# Side-chain swaps in a minibinder against an AB hydrolase-1 domain-containing protein

The target is an AB hydrolase-1 domain-containing protein from Gammaproteobacteria.

Target sequence: MSDHVILLHGLWMRGFALAMLHRRLAEAGFQVDRFDYLSVAATQQRILDKLQARMLALGADGEPVHLVGHSLGGLLALRACVGAELPSGRVVCLGSPLKGSAAARNFSAWGRGGEVLLGHNRELLEQGFERWTGAREVGVIAGCTPLGLGAVLGHLDGQHDGTVAVEETRLAGLTAHCVVEANHTGLLFSADVARRAGLFLRDGHFPVE

Starting binder sequence: NEEEENEEVLELFDEAEELVDELMEAVLDAEEEGEIDEETAEELYKILIKLFDKVQIFRTIFILIRFNNQ

Here is the predicted structure of the unmutated complex.
Amino acid sequence: MSDHVILLHGLWMRGFALAMLHRRLAEAGFQVDRFDYLSVAATQQRILDKLQARMLALGADGEPVHLVGHSLGGLLALRACVGAELPSGRVVCLGSPLKGSAAARNFSAWGRGGEVLLGHNRELLEQGFERWTGAREVGVIAGCTPLGLGAVLGHLDGQHDGTVAVEETRLAGLTAHCVVEANHTGLLFSADVARRAGLFLRDGHFPVE
Amino acid sequence: NEEEENEEVLELFDEAEELVDELMEAVLDAEEEGEIDEETAEELYKILIKLFDKVQIFRTIFILIRFNNQ
Repeated sequence: MSDHVILLHGLWMRGFALAMLHRRLAEAGFQVDRFDYLSVAATQQRILDKLQARMLALGADGEPVHLVGHSLGGLLALRACVGAELPSGRVVCLGSPLKGSAAARNFSAWGRGGEVLLGHNRELLEQGFERWTGAREVGVIAGCTPLGLGAVLGHLDGQHDGTVAVEETRLAGLTAHCVVEANHTGLLFSADVARRAGLFLRDGHFPVE
Repeated sequence: NEEEENEEVLELFDEAEELVDELMEAVLDAEEEGEIDEETAEELYKILIKLFDKVQIFRTIFILIRFNNQ
């Protein structure tokens, strides 16, 4: 019986950006669904309601429903899972600023342009979570190739993927954390990331390499 | 007017991103059908990731500049 996986894209992306990750997880034996949503125009509550409904539909027969979220998508995945009666499953976050994003705070400080850029999820991007208290095991894959706009325009201390610092992806209560050589966008297209994500979804661990 | 011009430019960024996504899927299809090898596909993916990043960077800069005068 194959586990279900829902994939969530990040800010200013659409479900087409998830195609390669979809293919790779399907080849690993998962039943994969892409969750396409309007990252700026849609209200957060509408996004969360639709995601939860999709999880309930896919898990109606008691099958696990896992989530893999890139950037904002990982934040939304975790928020959707707090305090809700949902199917079992694990979560993998790819380059998600779970502690809050310095880049988002810097963009927001630029004025209205930053507010338009970040959309309805500005608070979540700026603040993130204080800790993970949900029941699902959560694994994080952070990128360390510093190519992107955030390295030019914002405070990104230490290792980062060009948009999100590795330290911003760390959060108390996570199950596992690893760092790979990819920039923020490249996390979606990396075979190594897909492989590590699949292993965590099945076993709750990243490989020791 | 300025609002309509901004929306037209933002639509162009969306169209550019969609084209990059279509090219990514075309590379996936070609590799799956054996029309290109894995090494060639990987080189094309790297180029397409770079293009995707450039579209996102220009969109970000456009939004920050055009909407900060309001």

All structures and effects on binding described here are computed predictions, and none has been measured in a laboratory.

## E32R/R59Q

On the binder's first helix, E32 grazes target R23. On its second, R59 rests against target W12 and hydrogen-bonds to its backbone. How does a variant with arginine at 32 and glutamine at 59 fare?

It scores far below the starting design and cannot be placed reliably on the target. Repulsion between the new arginine and target R23 could contribute, as could losing the backbone bond, but the two effects cannot be separated.

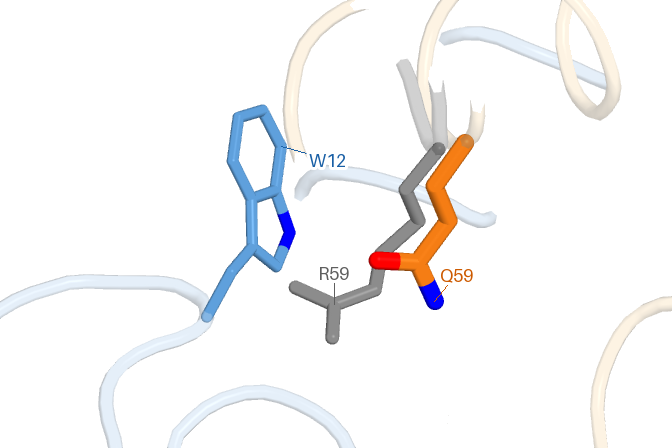
R59Q beside target W12, with the old side chain in gray, the new one in orange and the target in blue. Throughout, dashed lines are the polar contacts of just the one model drawn; some don't hold up in repeat predictions, and the text doesn't count them.

## R59Q/F67Y

Binder F67, late in the second helix, lies against target V116. What happens if it becomes tyrosine while R59, the partner of target W12, becomes glutamine?

This variant comes out behind the start in the prediction. Its binding position is uncertain, so there are no contacts to show whether the added hydroxyl or the lost arginine matters more.

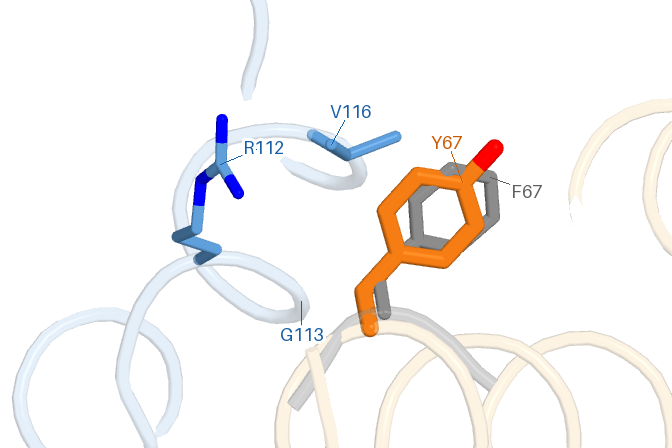
F67Y with target R112, G113 and V116.

## E17F

In the first helix, binder E17 only brushes target W12, M13 and R14. What does a phenylalanine do here?

The swap is predicted to destabilize the complex, leaving the start as the best design so far. The ring hardly reaches target F16, and binder R59 and I63 both lose hold of target W12, although contacts form elsewhere with target L117 and L149. A bulky ring may disturb the fit around W12 while burying little of its own surface.

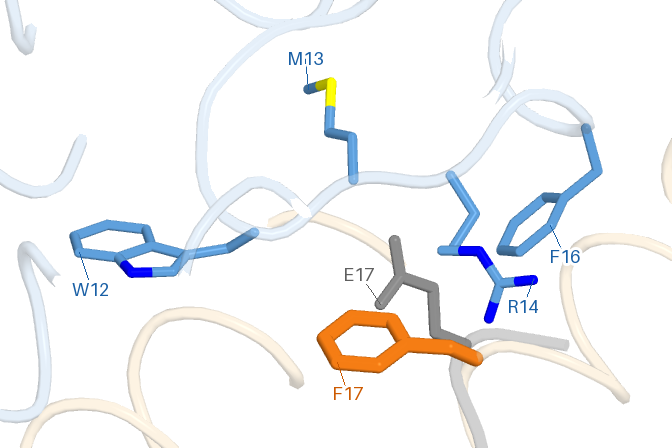
E17F among target W12, M13, R14 and F16.

## D21F/R59Q

Binder D21, in the first helix, sits against target F16, while binder R59 bonds to the backbone of target W12. How do phenylalanine at 21 and glutamine at 59 compare with the start?

Predicted affinity is higher, and D21F/R59Q becomes the best design so far. F21 meets target F16, and Q59 still touches target W12 without the hydrogen bond. An aromatic ring plausibly suits F16 better than a carboxylate does, though neither swap is tested alone.

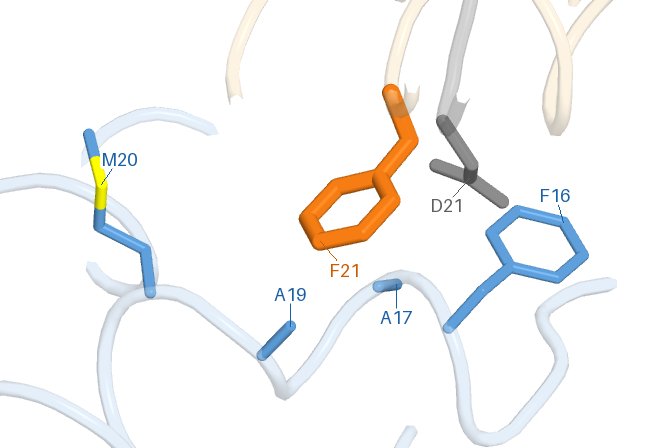
D21F with target F16, A17, A19 and M20.

## N68L

In the loop after the second helix, binder N68 hydrogen-bonds to the backbone of target W110 and G113. What follows from a swap to the similarly sized leucine?

The variant falls far behind the best design so far in the prediction, with no dependable placement on the target. Leucine's side chain cannot form hydrogen bonds, which suggests that the asparagine amide helps pin down this end of the binder.

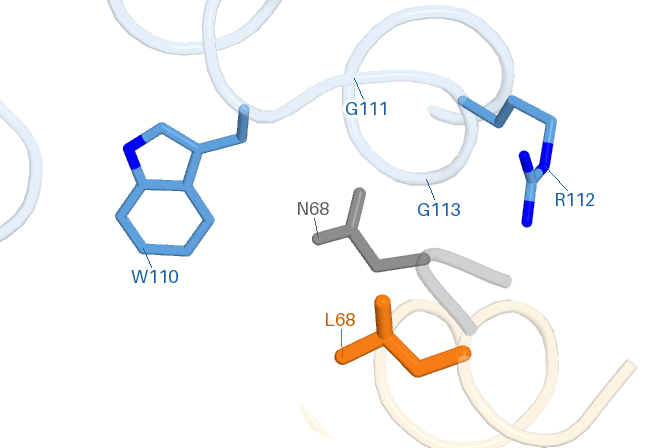
N68L near target W110, G111, R112 and G113.

## D14E

Binder D14, in the first helix, is just within reach of target R14 and F16. Does it matter if the same charge sits on a side chain one carbon longer?

This swap is predicted to stabilize the complex and joins D21F/R59Q in the best design so far. E14 lies against both target residues and forms a salt bridge with R14. The extra length probably brings the carboxylate close enough to pair with the arginine.

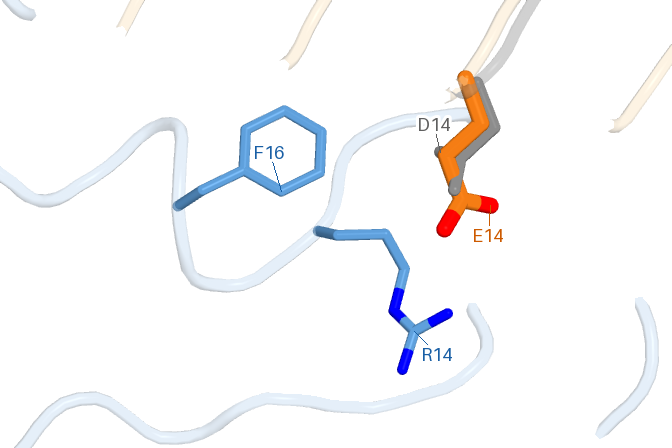
D14E beside target R14 and F16.

## Q56F

From the second helix, binder Q56 hydrogen-bonds to the backbone of target W12. How does phenylalanine perform in its place?

Predicted affinity is essentially unchanged, and the swap is not kept. F56 contacts target W12 and L149, but binder Q59 loses W12 and binder E14 fits less closely against target R14. The new nonpolar contacts may roughly repay these losses and the missing hydrogen bond.

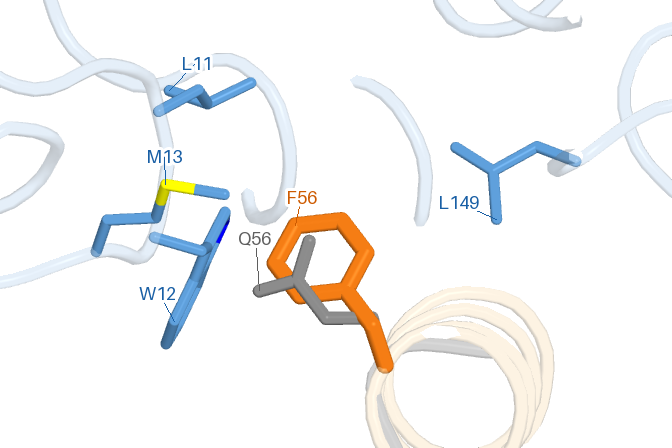
Q56F with target L11, W12, M13 and L149.

## I63H/F67Y

Binder I63 nestles among target W12, V116 and L117, and one turn along the second helix, F67 also touches V116. What comes of histidine at 63 with tyrosine at 67?

The pair scores far below the best design so far. Y67 reaches target G113, V116 and L117, but H63 keeps only L117. Binder L10 loses target W12, and binder E14 loosens against target R14 and F16. A polar ring may suit this hydrophobic patch poorly, though the tyrosine could share the blame.

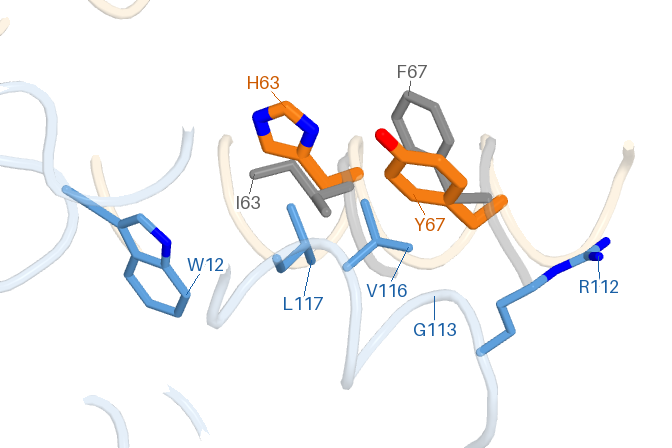
I63H and F67Y with target W12, R112, G113, V116 and L117.

## L64T

Binder L64, in the second helix, touches target F107, W110 and G113. What is the effect of a smaller threonine?

Predicted affinity is lower, so leucine stays. T64 retains only target W110, and binder T60 loses target F107. One likely cost is placing a hydroxyl beside an aromatic surface that prefers hydrocarbon.

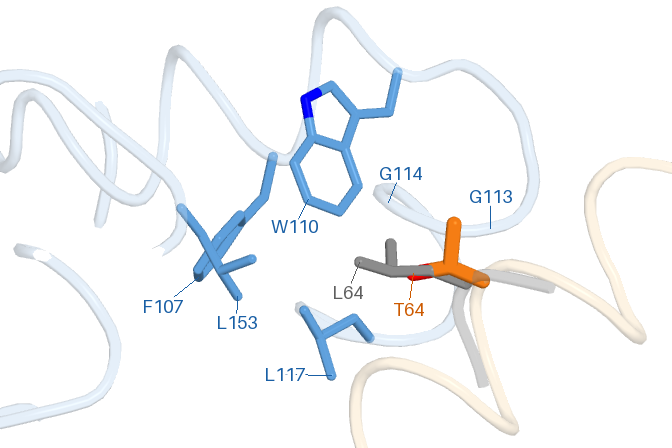
L64T with target residues including F107, W110, G113 and L117.

## I63Y

Suppose binder I63, which contacts target W12, V116 and L117, becomes tyrosine with no other swap. Where does that variant stand?

It comes out far behind in the prediction. Like histidine, tyrosine keeps only target L117, and binder L10 and E14 suffer the same losses as before. A swap at 63 is thus enough to cause this pattern, probably because a flat ring fits badly where a compact, branched side chain sits.

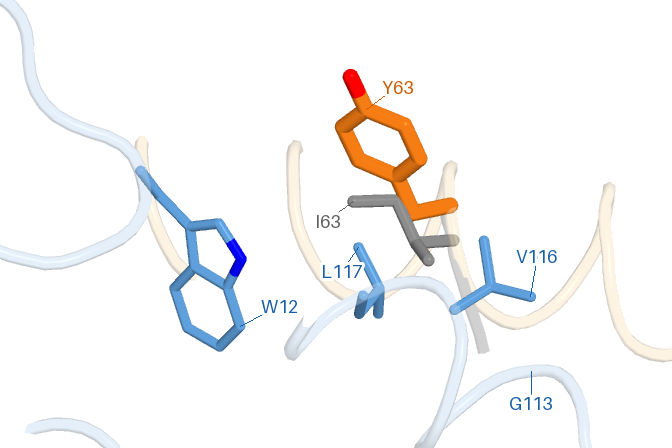
I63Y among target W12, G113, V116 and L117.

## Y45D/D53S

On the second helix, binder Y45 leans on target M20, and binder D53 hydrogen-bonds to target N183 and T185. How do aspartate at 45 and serine at 53 fare?

Together they are predicted to destabilize the complex. D45 makes no lasting contact, and S53 bonds only to target N183. Binder Q56 picks up a bond to target T185, while binder I49 loses touch with that residue. Uncovering the methionine and shortening the polar side chain could each carry a cost.

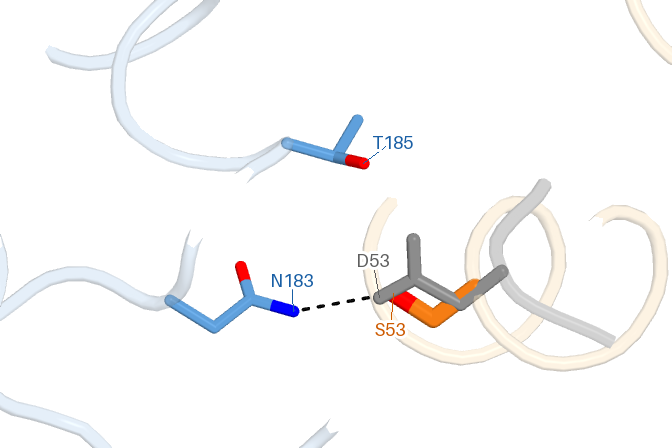
D53S beside target N183 and T185.

## D53S/N68L

Binder D53 bonds to target N183 and T185, and binder N68 to the backbone of target W110 and G113. What if they become serine and leucine, respectively?

Predicted affinity is much lower than for the best design so far, and no trustworthy bound arrangement emerges. N68L has a similar effect alone, so this variant says little about the serine.

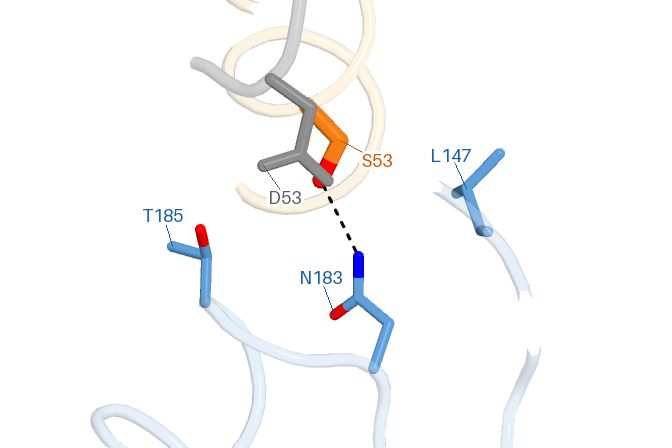
D53S with target L147, N183 and T185.

## E17W/I49A

Binder E17 now rests on target F16, while I49 in the second helix covers target T185, G186 and F189. What results from enlarging the first to tryptophan and trimming the second to alanine?

The variant scores far below the best design so far. Its placement is too uncertain to read contacts from. Alanine may leave a hydrophobic gap, and tryptophan may crowd its surroundings as phenylalanine seems to at 17.

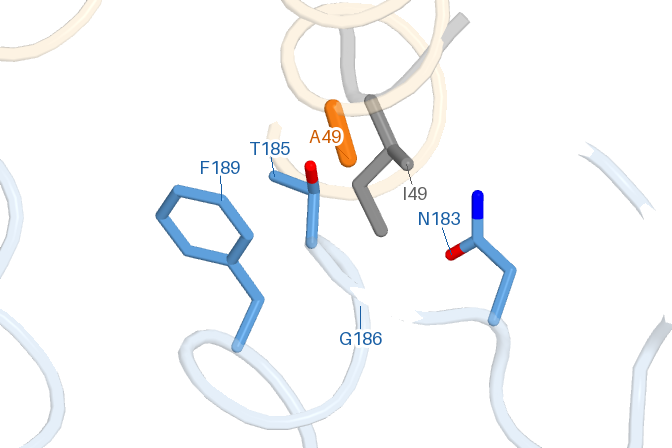
I49A with target N183, T185, G186 and F189.

## L28E/F52L

Binder L28 in the first helix touches target R23, and F52 in the second touches target M13 and T185. How does the complex respond to glutamate at 28 and leucine at 52?

The swaps are predicted to destabilize it greatly, even though E28 forms salt bridges with target R23 and R24. L52 contacts target T185 and F189 but not M13, binder I49 loses target T185, and binder Q56 loses its bond to target W12. Salt bridges compete with water and may not make up for a poorer hydrophobic fit, but neither swap is isolated.

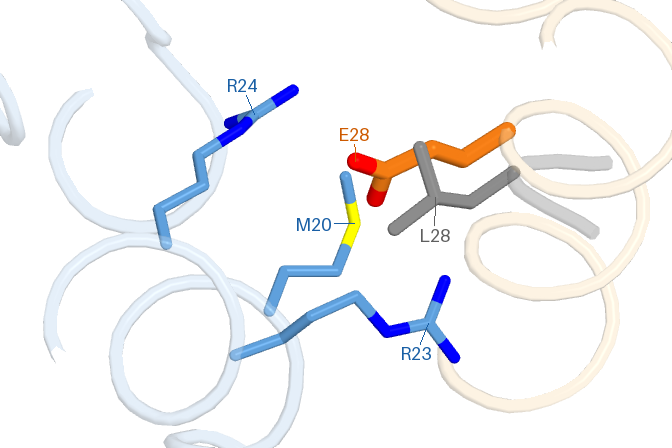
L28E near target M20, R23 and R24.

## L64V

Binder L64 lies against target F107, W110 and G113. What does valine, shaped like threonine but without the hydroxyl, do here?

It scores about level with the best design so far, which keeps its leucine. V64 touches only target W110, just as threonine does. The comparison suggests that nonpolar character matters more than reach at this position.

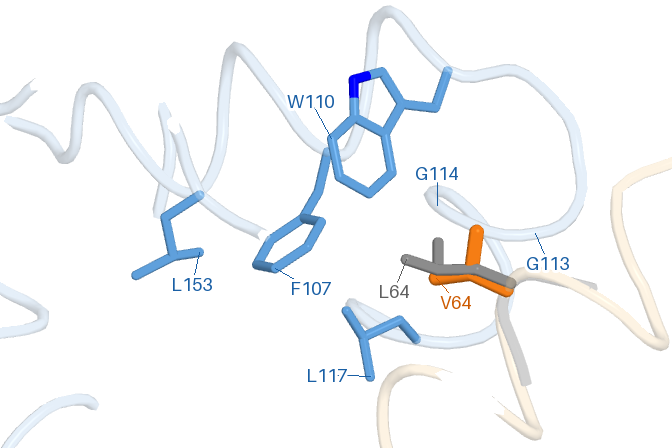
L64V with target residues including F107, W110, G113 and L117.

## E17Q/M24G

In the first helix, binder E17 contacts target F16, and binder M24 contacts target M20 and F189. What happens with glutamine at 17 and glycine at 24?

The variant comes out far ahead in the prediction, and both swaps enter the best design so far. Q17 keeps target F16 and hydrogen-bonds to the backbone of target W12, which binder Q56 releases. G24 makes only glancing contact, but binder F21 gains target L188, binder Y45 gains target F189, and binder E25 forms a salt bridge with target R23.

Unlike glutamate, glutamine can donate a hydrogen bond, and removing the methionine may let the helices settle closer to the target. Either or both could explain the gain.

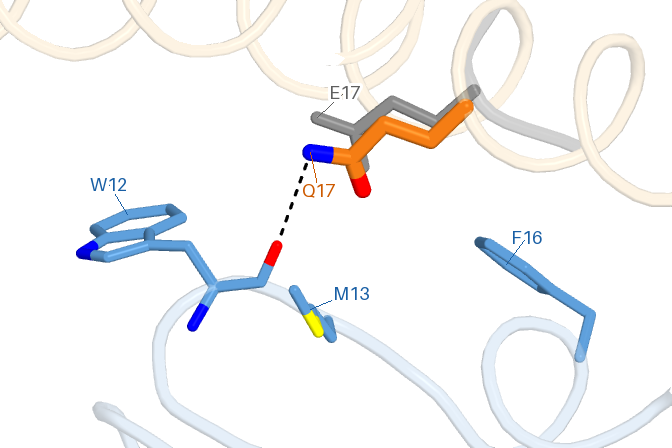
E17Q beside target W12, M13 and F16.

## A26I

Binder A26, in the first helix, has no consistent contact with the target. Does isoleucine change the picture?

Predicted affinity stays about the same, and alanine is retained. I26 finds no steady partner either, so its added hydrophobic surface presumably goes unused.

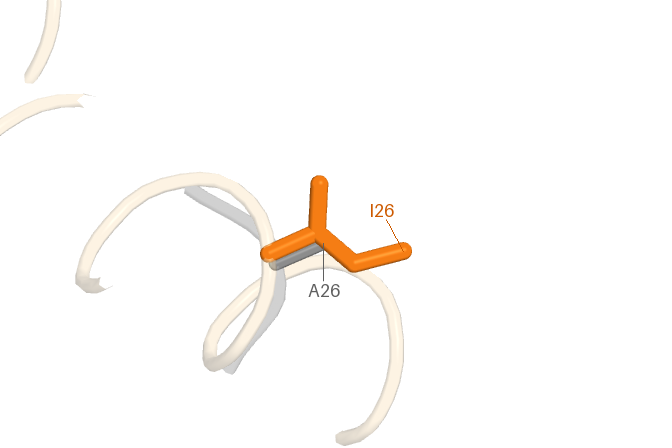
A26I, with no target residue near enough to draw.

## E32H/D53Y

Binder E32 now forms a salt bridge with target R23 but lies near the like-charged target E27. Binder D53 bonds to target N183 and T185. How do histidine at 32 and tyrosine at 53 compare?

They score far below the best design so far and are dropped. H32 hydrogen-bonds to target E27, while Y53 keeps both polar partners and adds contact with target L147 and G148. However, the salt bridge from 32 disappears, binder Q17 loses its bond to target W12, and binder Q59 and I49 lose target W12 and T185, respectively. The large ring may shift the binder, though the lost charge could also matter.

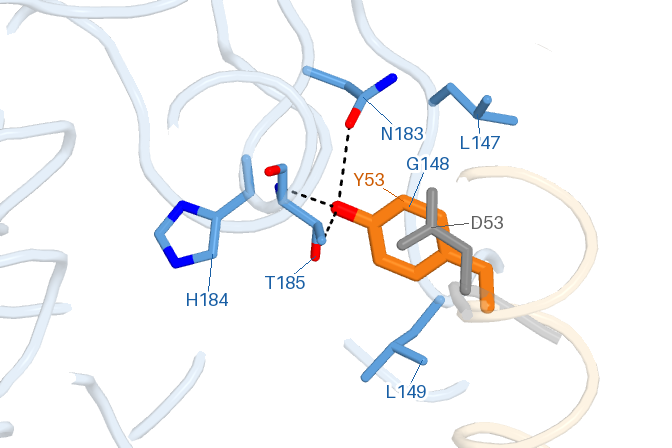
D53Y with target residues including L147, G148, N183 and T185.

## D14E/E17Q/D21F/M24G/R59Q

The best design overall carries these five swaps. It scores far above the start, and its interface is predicted with confidence.

Final sequence: NEEEENEEVLELFEEAQELVFELGEAVLDAEEEGEIDEETAEELYKILIKLFDKVQIFQTIFILIRFNNQ

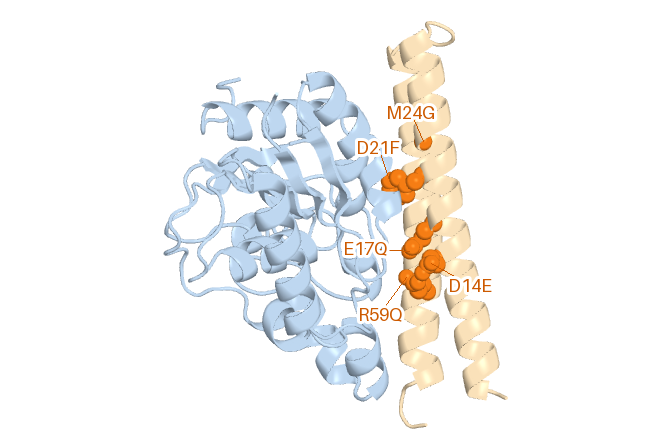
The final complex, with the target in pale blue, the binder in pale orange and the side chains that differ from the start as orange spheres.

## What this target wants from a binder

On the binder's first helix, the predictions favor an acid at 14 long enough to reach target R14. They also favor an amide at 17 for the backbone of target W12, an aromatic ring at 21 against target F16 and L188, and glycine at 24, although each of these arrives paired with another swap. Acidic binder residues at 25, 29 and 32 surround target R23.

On the second helix, the favored design covers target M13, M20 and F189 with binder Y45, I49 and F52, and sets Q59 against target W12. It keeps branched, aliphatic I63 against target W12, V116 and L117, with a nonpolar side chain at 64 beside target W110. Small polar anchors complete the interface: binder D53 for target N183 and T185, and binder N68, in the loop, for the backbone of target W110.

The predictions argue most directly against a ring at 17 or 63, threonine at 64 and leucine at 68. Extra contacts at one position are a poor guide when the same variant gives up others, especially around target W12.